Designing a minibinder against the UPF0102 protein DCX01_04480

A tryptophan near the C-terminus is the most distinctive residue of this site on the target, the UPF0102 protein DCX01_04480 from Bacteroidota. It lies in a loop, and the rest of the site takes in strand residues, further loop residues and a helix that mixes acidic and hydrophobic side chains. The binder is a 70-residue minibinder.

Target sequence: MPPQRIRTSLKSYVVHPKSTNNVSQHKQQLGKEGEEIATAHLIKEKYKILARNYRSGRAEIDIVAMKDDLIIIVEVKTRETDKYGNPEESVGTGKINMLAQGAEDFMLDKDLHNNVRYDIISIIKNQYKTDVHHLIDAFWPGLY

Starting binder sequence: MADEIIKRFLSNRSLLKEYEIKGNKVFILGEVDGKPLVYEGDVNTDDEKEVYNFLQRVYLALKREERKSQ

Computed backbone of the complex, before any changes:
């Protein structure tokens, strides 16, 4: 006899569906679409994709690419609307430090000696448009 | 300027001990497991990104030396 009957939940009750579950899945799908769009943009612009979703410790890098003997660390930002302004075209100090640590780890792991550049790809994607704005050399660590 | 950037870069990285600027050359003293290591490069000290790139290359070289000694 399965002993799982001792889990007699005294009552089941309807938990109101949280709209956050639908929003979380939508944001995850939008983020995946944004990263695909950014990757396609980089390939079209003759970048070589070295890694996607690279993780080392606490660091997470959306895309690592290469062009013209540079290693490019790409942060992708995606939104559905520009009514609150464009997607953020800057990165906070904590994120900058995290990306720099991730870049160092990537360079060490791959035994790479190239200079590193940090880019932002900002995307607005909705039913009316897909706008891609590639900010080359958008930030650099070391002064924050 | 270059002094400020280098001082801040060194202050957060214990492997980097001292620096010196002589004209267009920058010298960085590092230490790994008690072994002093000196790196030098020709750097346009008026170019903040060039200074940072040099410091990063030095730091990665030191981290590679640290990994070898582990």
């Amino acid at each position: 006899m399965p002993p799982q009957r001792i889990r007699t939940s005294l009552k089941s009750y309807v938990v109101h569906p949280k709209s956050t579950n639908n929003v979380s899945q939508h944001k995850q799908q939008l983020g995946k679409e944004g990263e695909e769009i950014a990757t396609a943009h980089l390939i079209k612009e003759k970048y070589k994709i070295l890694a996607r979703n690279y993780r080392s410790g606490r660091a997470e890098i959306d895309i690592v690419a290469m062009k013209d003997d540079l290693i490019i660390i790409v942060e992708v930002k995606t939104r559905e609307t520009d009514k609150y302004g464009n997607p953020e075209e800057s990165v906070g100090t904590g994120k900058i430090n995290m990306l720099a640590q991730g870049a160092e780890d990537f360079m060490l792991d791959k035994d790479l000696h190239n200079n590193v550049r940090y880019d932002i790809i900002s995307i607005i994607k909705n039913q009316y448009k897909t706008d891609v704005h590639h900010l080359i050399d958008a930030f650099w660590p070391g002064l924050y | 300027m270059a002094d400020e950037i280098i001082k801040r870069f060194l202050s957060n990285r214990s492997l980097l001990k001292e620096y010196e600027i002589k004209g267009n050359k920058v010298f960085i003293l590092g230490e790994v497991d008690g072994k002093p290591l000196v790196y030098e490069g020709d750097v346009n000290t008026d170019d903040e990104k060039e200074v940072y790139n040099f410091l990063q290359r030095v730091y990665l070289a030191l981290k590679r030396e640290e990994r070898k000694s582990q």

The structures and the effects on binding described here all come from a structure prediction model, so they are plausible estimates rather than measurements.

At the start, the binder's helix 2 supplies most of the interface, running from target W140 at one end to target L108 at the other, while helix 1 reaches target L143. Each design makes replacements in the binder, starting from the best design so far, and is compared with it.

The first design is Y59H, in helix 2, where the tyrosine rests against E104 of the target helix. Predicted binding is greatly improved, and H59 is carried forward. The histidine forms a hydrogen bond to E104, while binder Y52 gains a hydrogen bond to the backbone of target P141 and contact with target L143. The smaller polar ring probably suits the carboxylate better and lets the helix settle against the target.

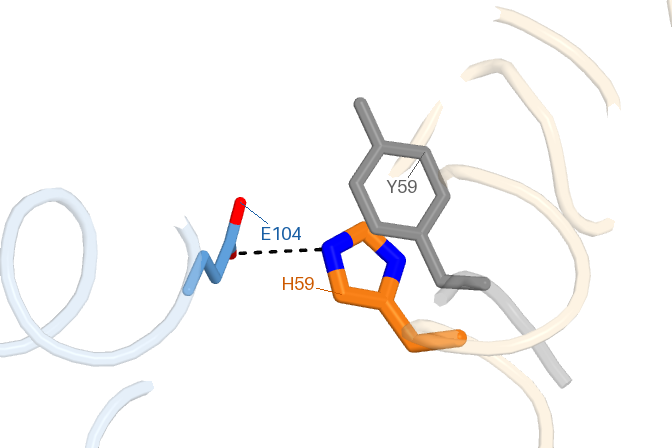
Y59H beside target E104, with the old side chain in gray, the new one in orange and the target's residues in blue. Throughout, dashed lines are the polar contacts of just the one model drawn; the text counts only contacts that most of the models share.

L60V shortens a helix 2 leucine that lies against target E104, M107 and L108. This design is expected to be a much weaker binder, so leucine stays. Valine no longer reaches L108, and the binder shifts. Some new contacts form, but binder Y52 and Q56 lose their hydrogen bonds to the target backbone at P141 and V116. Leucine's length may hold the helix where those bonds can form.

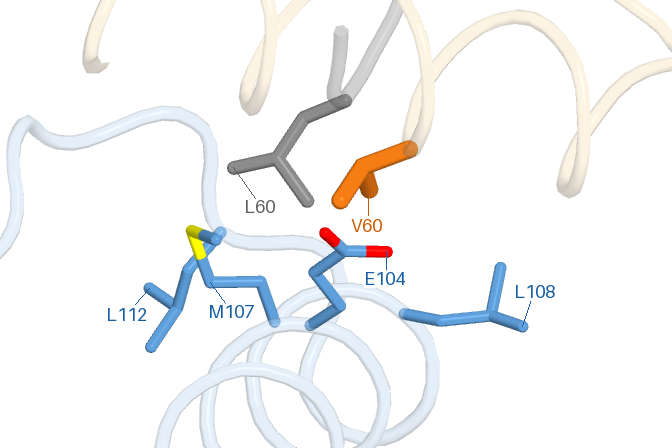
L60V with target E104, M107, L108 and L112.

K25R exchanges one positive side chain for another on strand 2, where the lysine has no lasting contact with the target. Predicted binding is essentially unchanged, and the replacement is not kept. Arginine finds no partner either, as might be expected away from the interface.

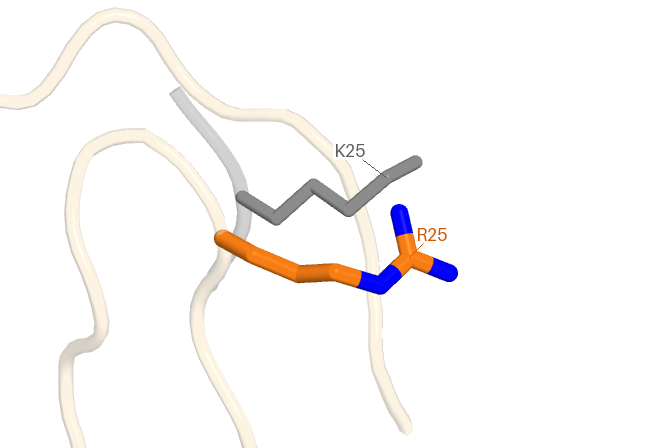
K25R, with no target residue near enough to be drawn.

K63R makes the same exchange in helix 2, at a lysine that touches target L108. It is expected to enhance affinity and joins H59 in the best design so far. Arginine keeps the L108 contact and adds salt bridges to target E104 and D105. Elsewhere, binder R13 and E48 gain hydrogen bonds to the target's P141 backbone and Y144, respectively. The broad guanidinium group likely spans the neighboring acids better than lysine can.

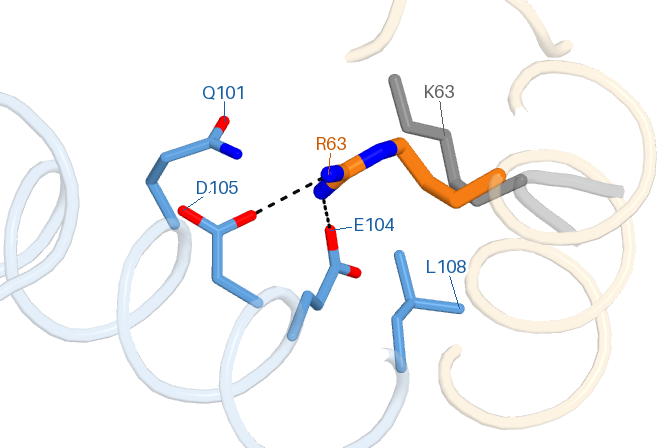
K63R with target Q101, E104, D105 and L108.

Next comes R8L + N12T + R64G. In helix 1, R8 and N12 hydrogen-bond to the target backbone at L143 and G142. In helix 2, R64 forms a salt bridge with target D111 and also engages target L108, L112 and H113. The design comes out far behind in the prediction and is dropped. The model cannot place the binder reliably, so there are no new contacts to read. Glycine removes a well-connected side chain and tends to weaken helices, which makes R64G a suspect, but the three effects cannot be separated.

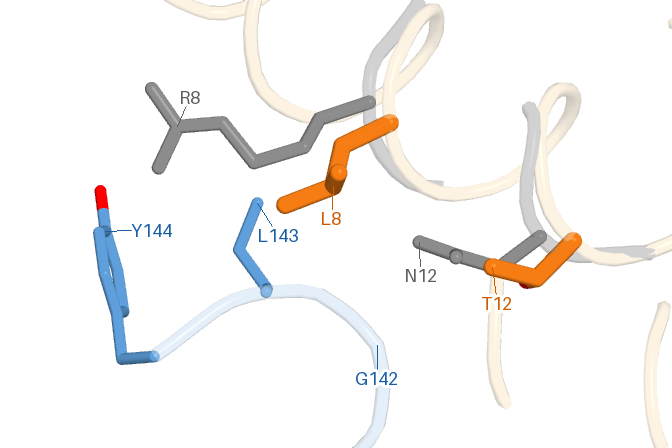
R8L and N12T, laid onto the earlier design's pose, with target G142, L143 and Y144.

N53F replaces a helix 2 asparagine that sits against target N115. The prediction puts it about level with the best design so far, and asparagine stays. Phenylalanine retains N115 and reaches target L70, and binder Q56 gains contact with target V116, while binder R63 fits less closely against target E104. The added hydrophobic contact seems to bring little by itself.

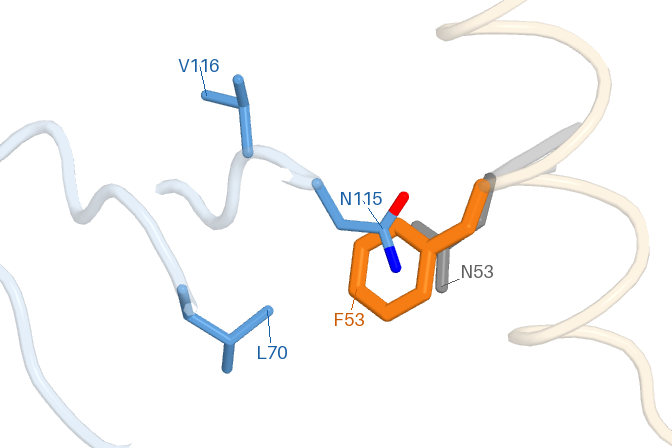
N53F with target L70, N115 and V116.

Q56E turns an amide into an acid in the middle of helix 2, where the glutamine hydrogen-bonds to the backbone of target V116. It is predicted to destabilize the complex severely and is discarded. Glutamate bonds to target Y118 instead, and binder R13, E48 and Y52 lose their hydrogen bonds to the target's C-terminal loop. Unlike glutamine, a carboxylate cannot donate a hydrogen bond to a backbone carbonyl, and its charge may also be unwelcome at this acidic site.

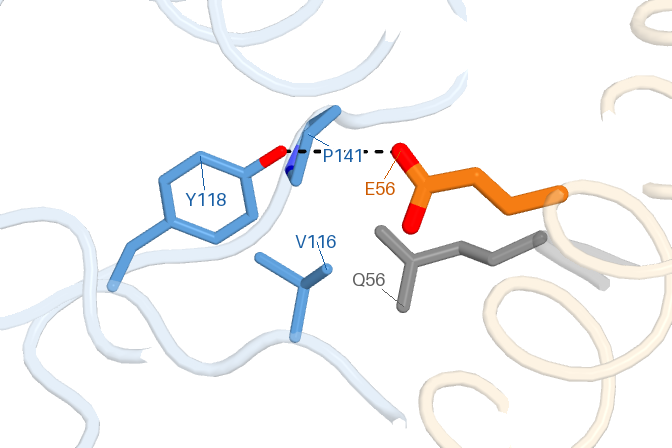
Q56E with target V116, Y118 and P141.

R8I + R13K + N53F changes the helix 1 arginine that bonds to the backbone of target L143, a loop arginine that bonds to the backbone of target P141, and the asparagine beside target N115. This design comes out ahead in the prediction, and all three replacements are carried forward. I8 makes hydrophobic contact with target L143, K13 forms a salt bridge with target E104, and F53 again reaches target L70. Binder F9 also settles against target G142 and L143, although some contacts go, including that of binder L60 with target L108. Since N53F alone is neutral, the gain probably involves I8, K13 or both, though neither is tested separately.

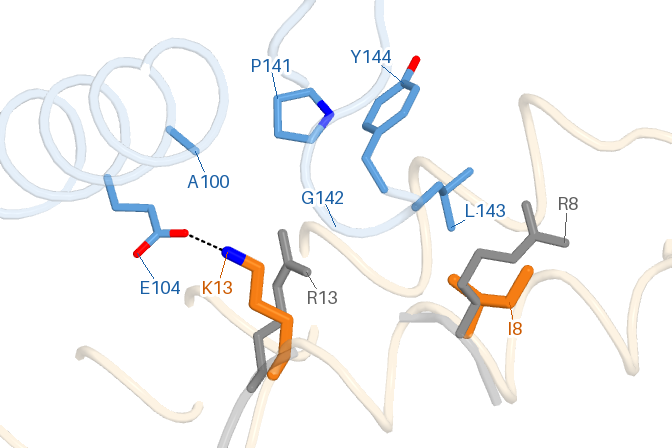
R8I and R13K with target E104, P141, G142 and L143.

Q56I + R57E + L60N alters the center of helix 2. Here Q56 bonds to the backbone of target V116, R57 bonds to target N115, and L60 lies against target E104 and M107. Predicted binding is sharply reduced, and none of the three is kept. No dependable arrangement of the complex emerges. Removing hydrogen bond donors, adding negative charge and making a hydrophobic position polar could each contribute.

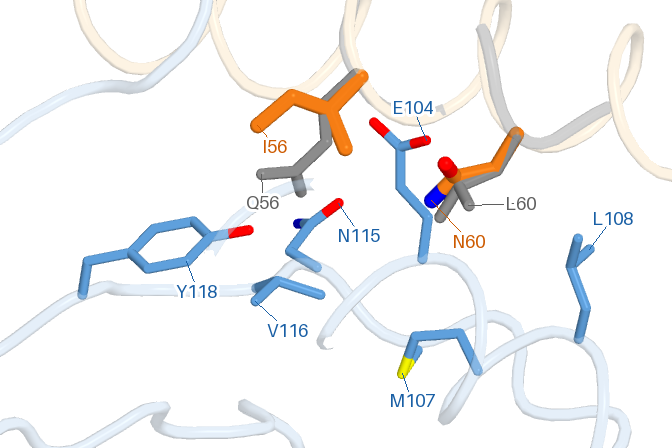
L60N and Q56I, laid onto the earlier design's pose, with target E104, M107, L108, N115, V116 and Y118.

F53Y adds a hydroxyl to the ring that touches target L70 and N115. Expected affinity is about the same, and phenylalanine remains. Tyrosine keeps N115 but gives up L70, which again suggests that the L70 contact counts for little.

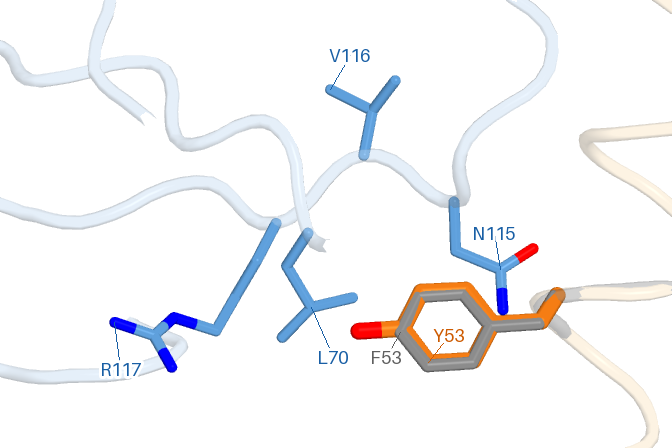
F53Y with target L70, N115, V116 and R117.

F53M puts a flexible side chain in place of that same ring beside target L70 and N115. The design is expected to be a weaker binder and is set aside. Like tyrosine, methionine touches only N115, but this time binder Q56 also loses its hydrogen bond and its contact with target V116. That indirect loss is the likelier explanation.

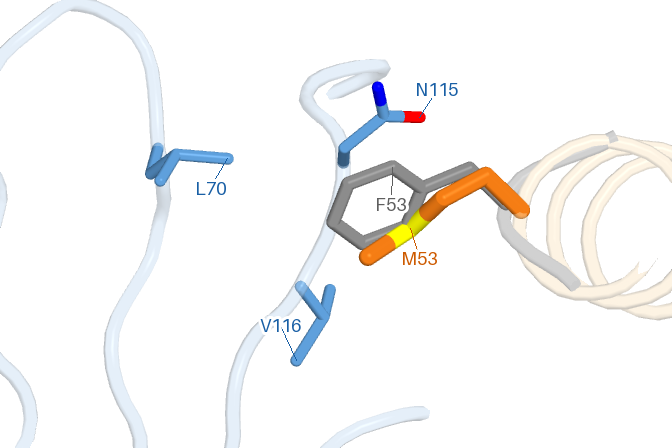
F53M with target L70, N115 and V116.

F9R + K49P + Y52F involves three residues facing the target's C-terminal loop. F9 in helix 1 touches target G142 and L143. In helix 2, K49 pairs with target D137 and lies along target W140, while Y52 contacts target W140, P141 and L143 and bonds to the P141 backbone. The combination is expected to reduce affinity greatly and is not kept. The binder's position becomes uncertain. Proline may distort the helix, arginine puts charge at a hydrophobic contact, and phenylalanine lacks the bonding hydroxyl, but the blame cannot be assigned to any one.

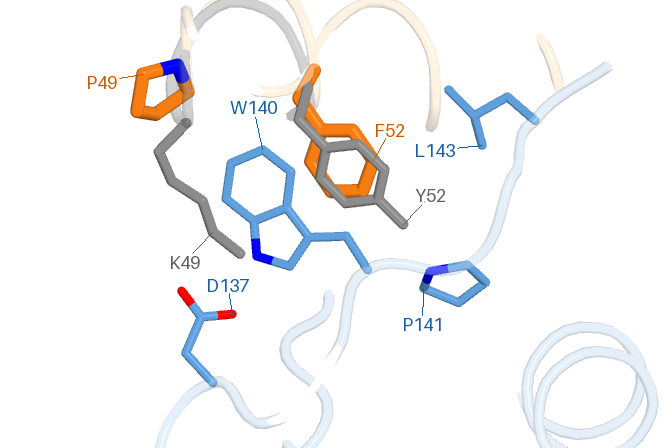
Y52F and K49P with target D137, W140, P141 and L143.

F9W + F53Q + R67Y spans the interface. F9 touches target G142 and L143, F53 touches target L70 and N115, and R67, near the end of helix 2, lies over target L108 and forms salt bridges with target D105 and D109. The design falls far behind in the prediction and is dropped. The binder moves, leaving W9 against target L143 alone, Q53 grazing target V116 and Y67 without a regular partner. Binder N12 loses its bond to target G142, and binder I5 leaves target L143. The bulkier tryptophan might displace helix 1, though the other replacements may matter as much.

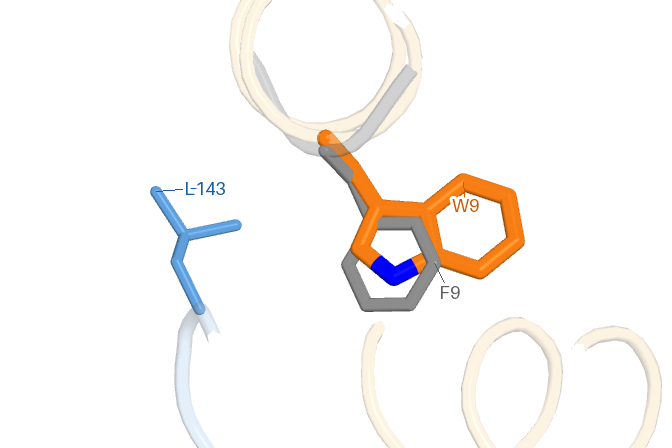
F9W with target L143, the old binder laid onto the new pose.

R67K changes only the arginine that meets target D105, L108 and D109. Predicted binding is effectively unchanged, and arginine is retained. Lysine merely brushes L108 and D109, so the salt bridges appear dispensable, perhaps because they lie at the edge of the interface, where water competes for the charges.

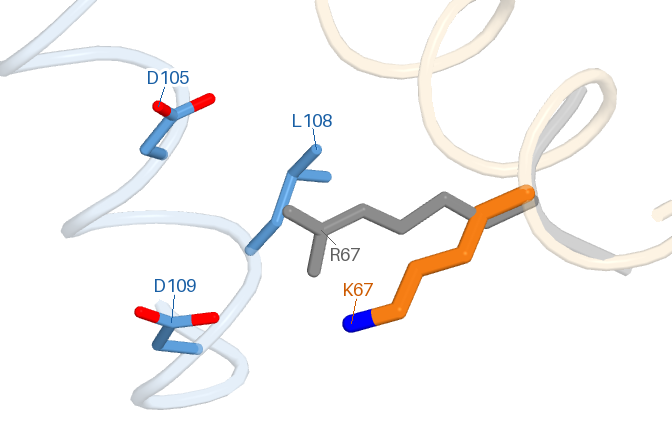
R67K with target D105, L108 and D109.

Q56I, now on its own, replaces the glutamine that touches target V116 and bonds to its backbone. The complex is predicted to be strongly destabilized, so glutamine stays. Isoleucine makes only a glancing contact with target P141. Both an acidic and a hydrophobic side chain give up the V116 bond and fare badly, which points to the amide's hydrogen bonding as the important feature.

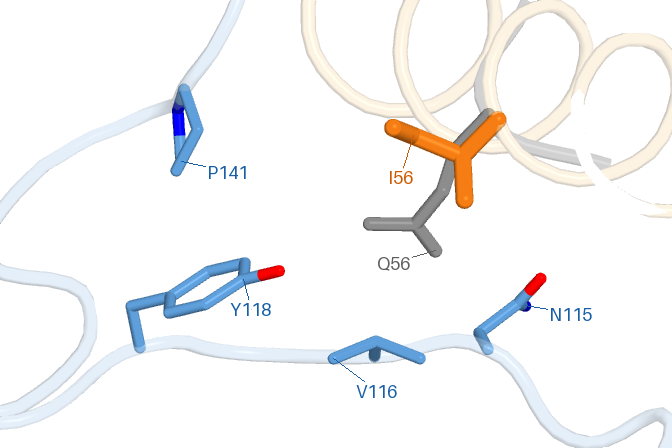
Q56I with target N115, V116, Y118 and P141.

Y52L replaces the tyrosine that nestles among target W140, P141 and L143 and bonds to the P141 backbone. Predicted binding is reduced, and the replacement is not adopted. Leucine still touches W140 and L143 but loses P141 entirely. Binder I5 and F9 also lose target L143, and binder E48 loses target W140, despite new contacts at binder F53 and L60. Tyrosine probably suits this loop because it offers both a broad ring and a hydroxyl.

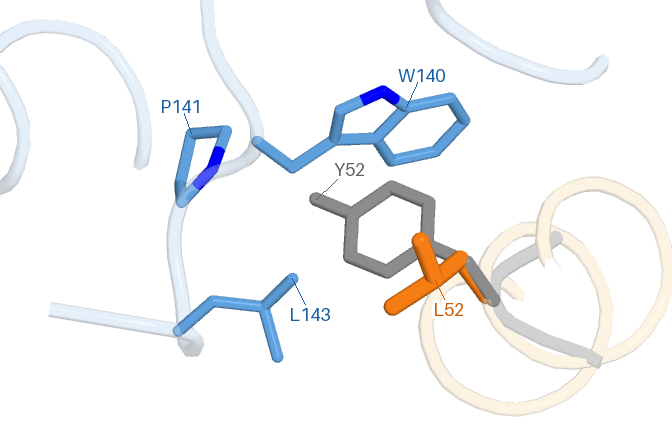
Y52L with target W140, P141 and L143.

The best design overall is R8I + R13K + N53F + Y59H + K63R. It is expected to be a much stronger binder than the starting design, and its interface is predicted with confidence.

Final binder sequence: MADEIIKIFLSNKSLLKEYEIKGNKVFILGEVDGKPLVYEGDVNTDDEKEVYFFLQRVHLALRREERKSQ

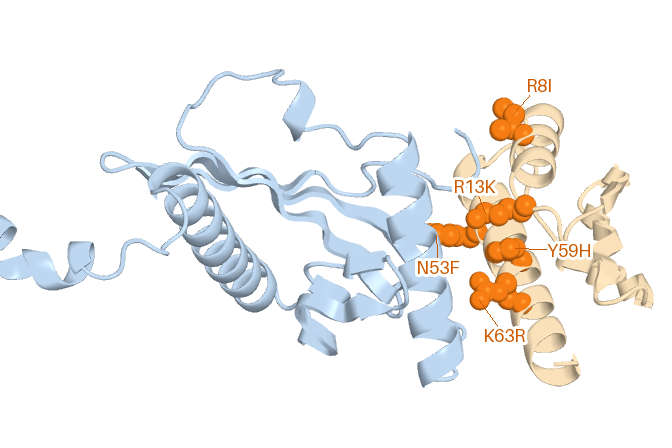
The whole final complex, with the target in pale blue, the binder in pale orange and the side chains that differ from the start as orange spheres.

The predictions favor a binder whose helix 2 combines hydrophobic contact with hydrogen bonds to the target backbone. Its core is tyrosine at 52 for target W140 and P141, glutamine at 56 for the backbone of target V116, and leucine at 60 against target M107. Facing target E104 and D105, they favor histidine at binder position 59 and arginine at 63. Hydrophobic residues at binder positions 5, 8 and 9 cover target L143, and lysine at 13 pairs with target E104, though none of these is tested alone. Binder N12, K49 and R64 look worth keeping, on evidence from combined replacements only.

There is more freedom at binder position 53, where asparagine, phenylalanine and tyrosine do about equally well but methionine falls behind, and at 25 and 67, which accept lysine or arginine. The predictions disfavor shortening L60, trading Y52 for leucine, and putting an acid or a hydrophobic side chain at 56. Glycine or proline within helix 2 is probably also best avoided, as is any nearby change that pulls Q56 away from the target backbone.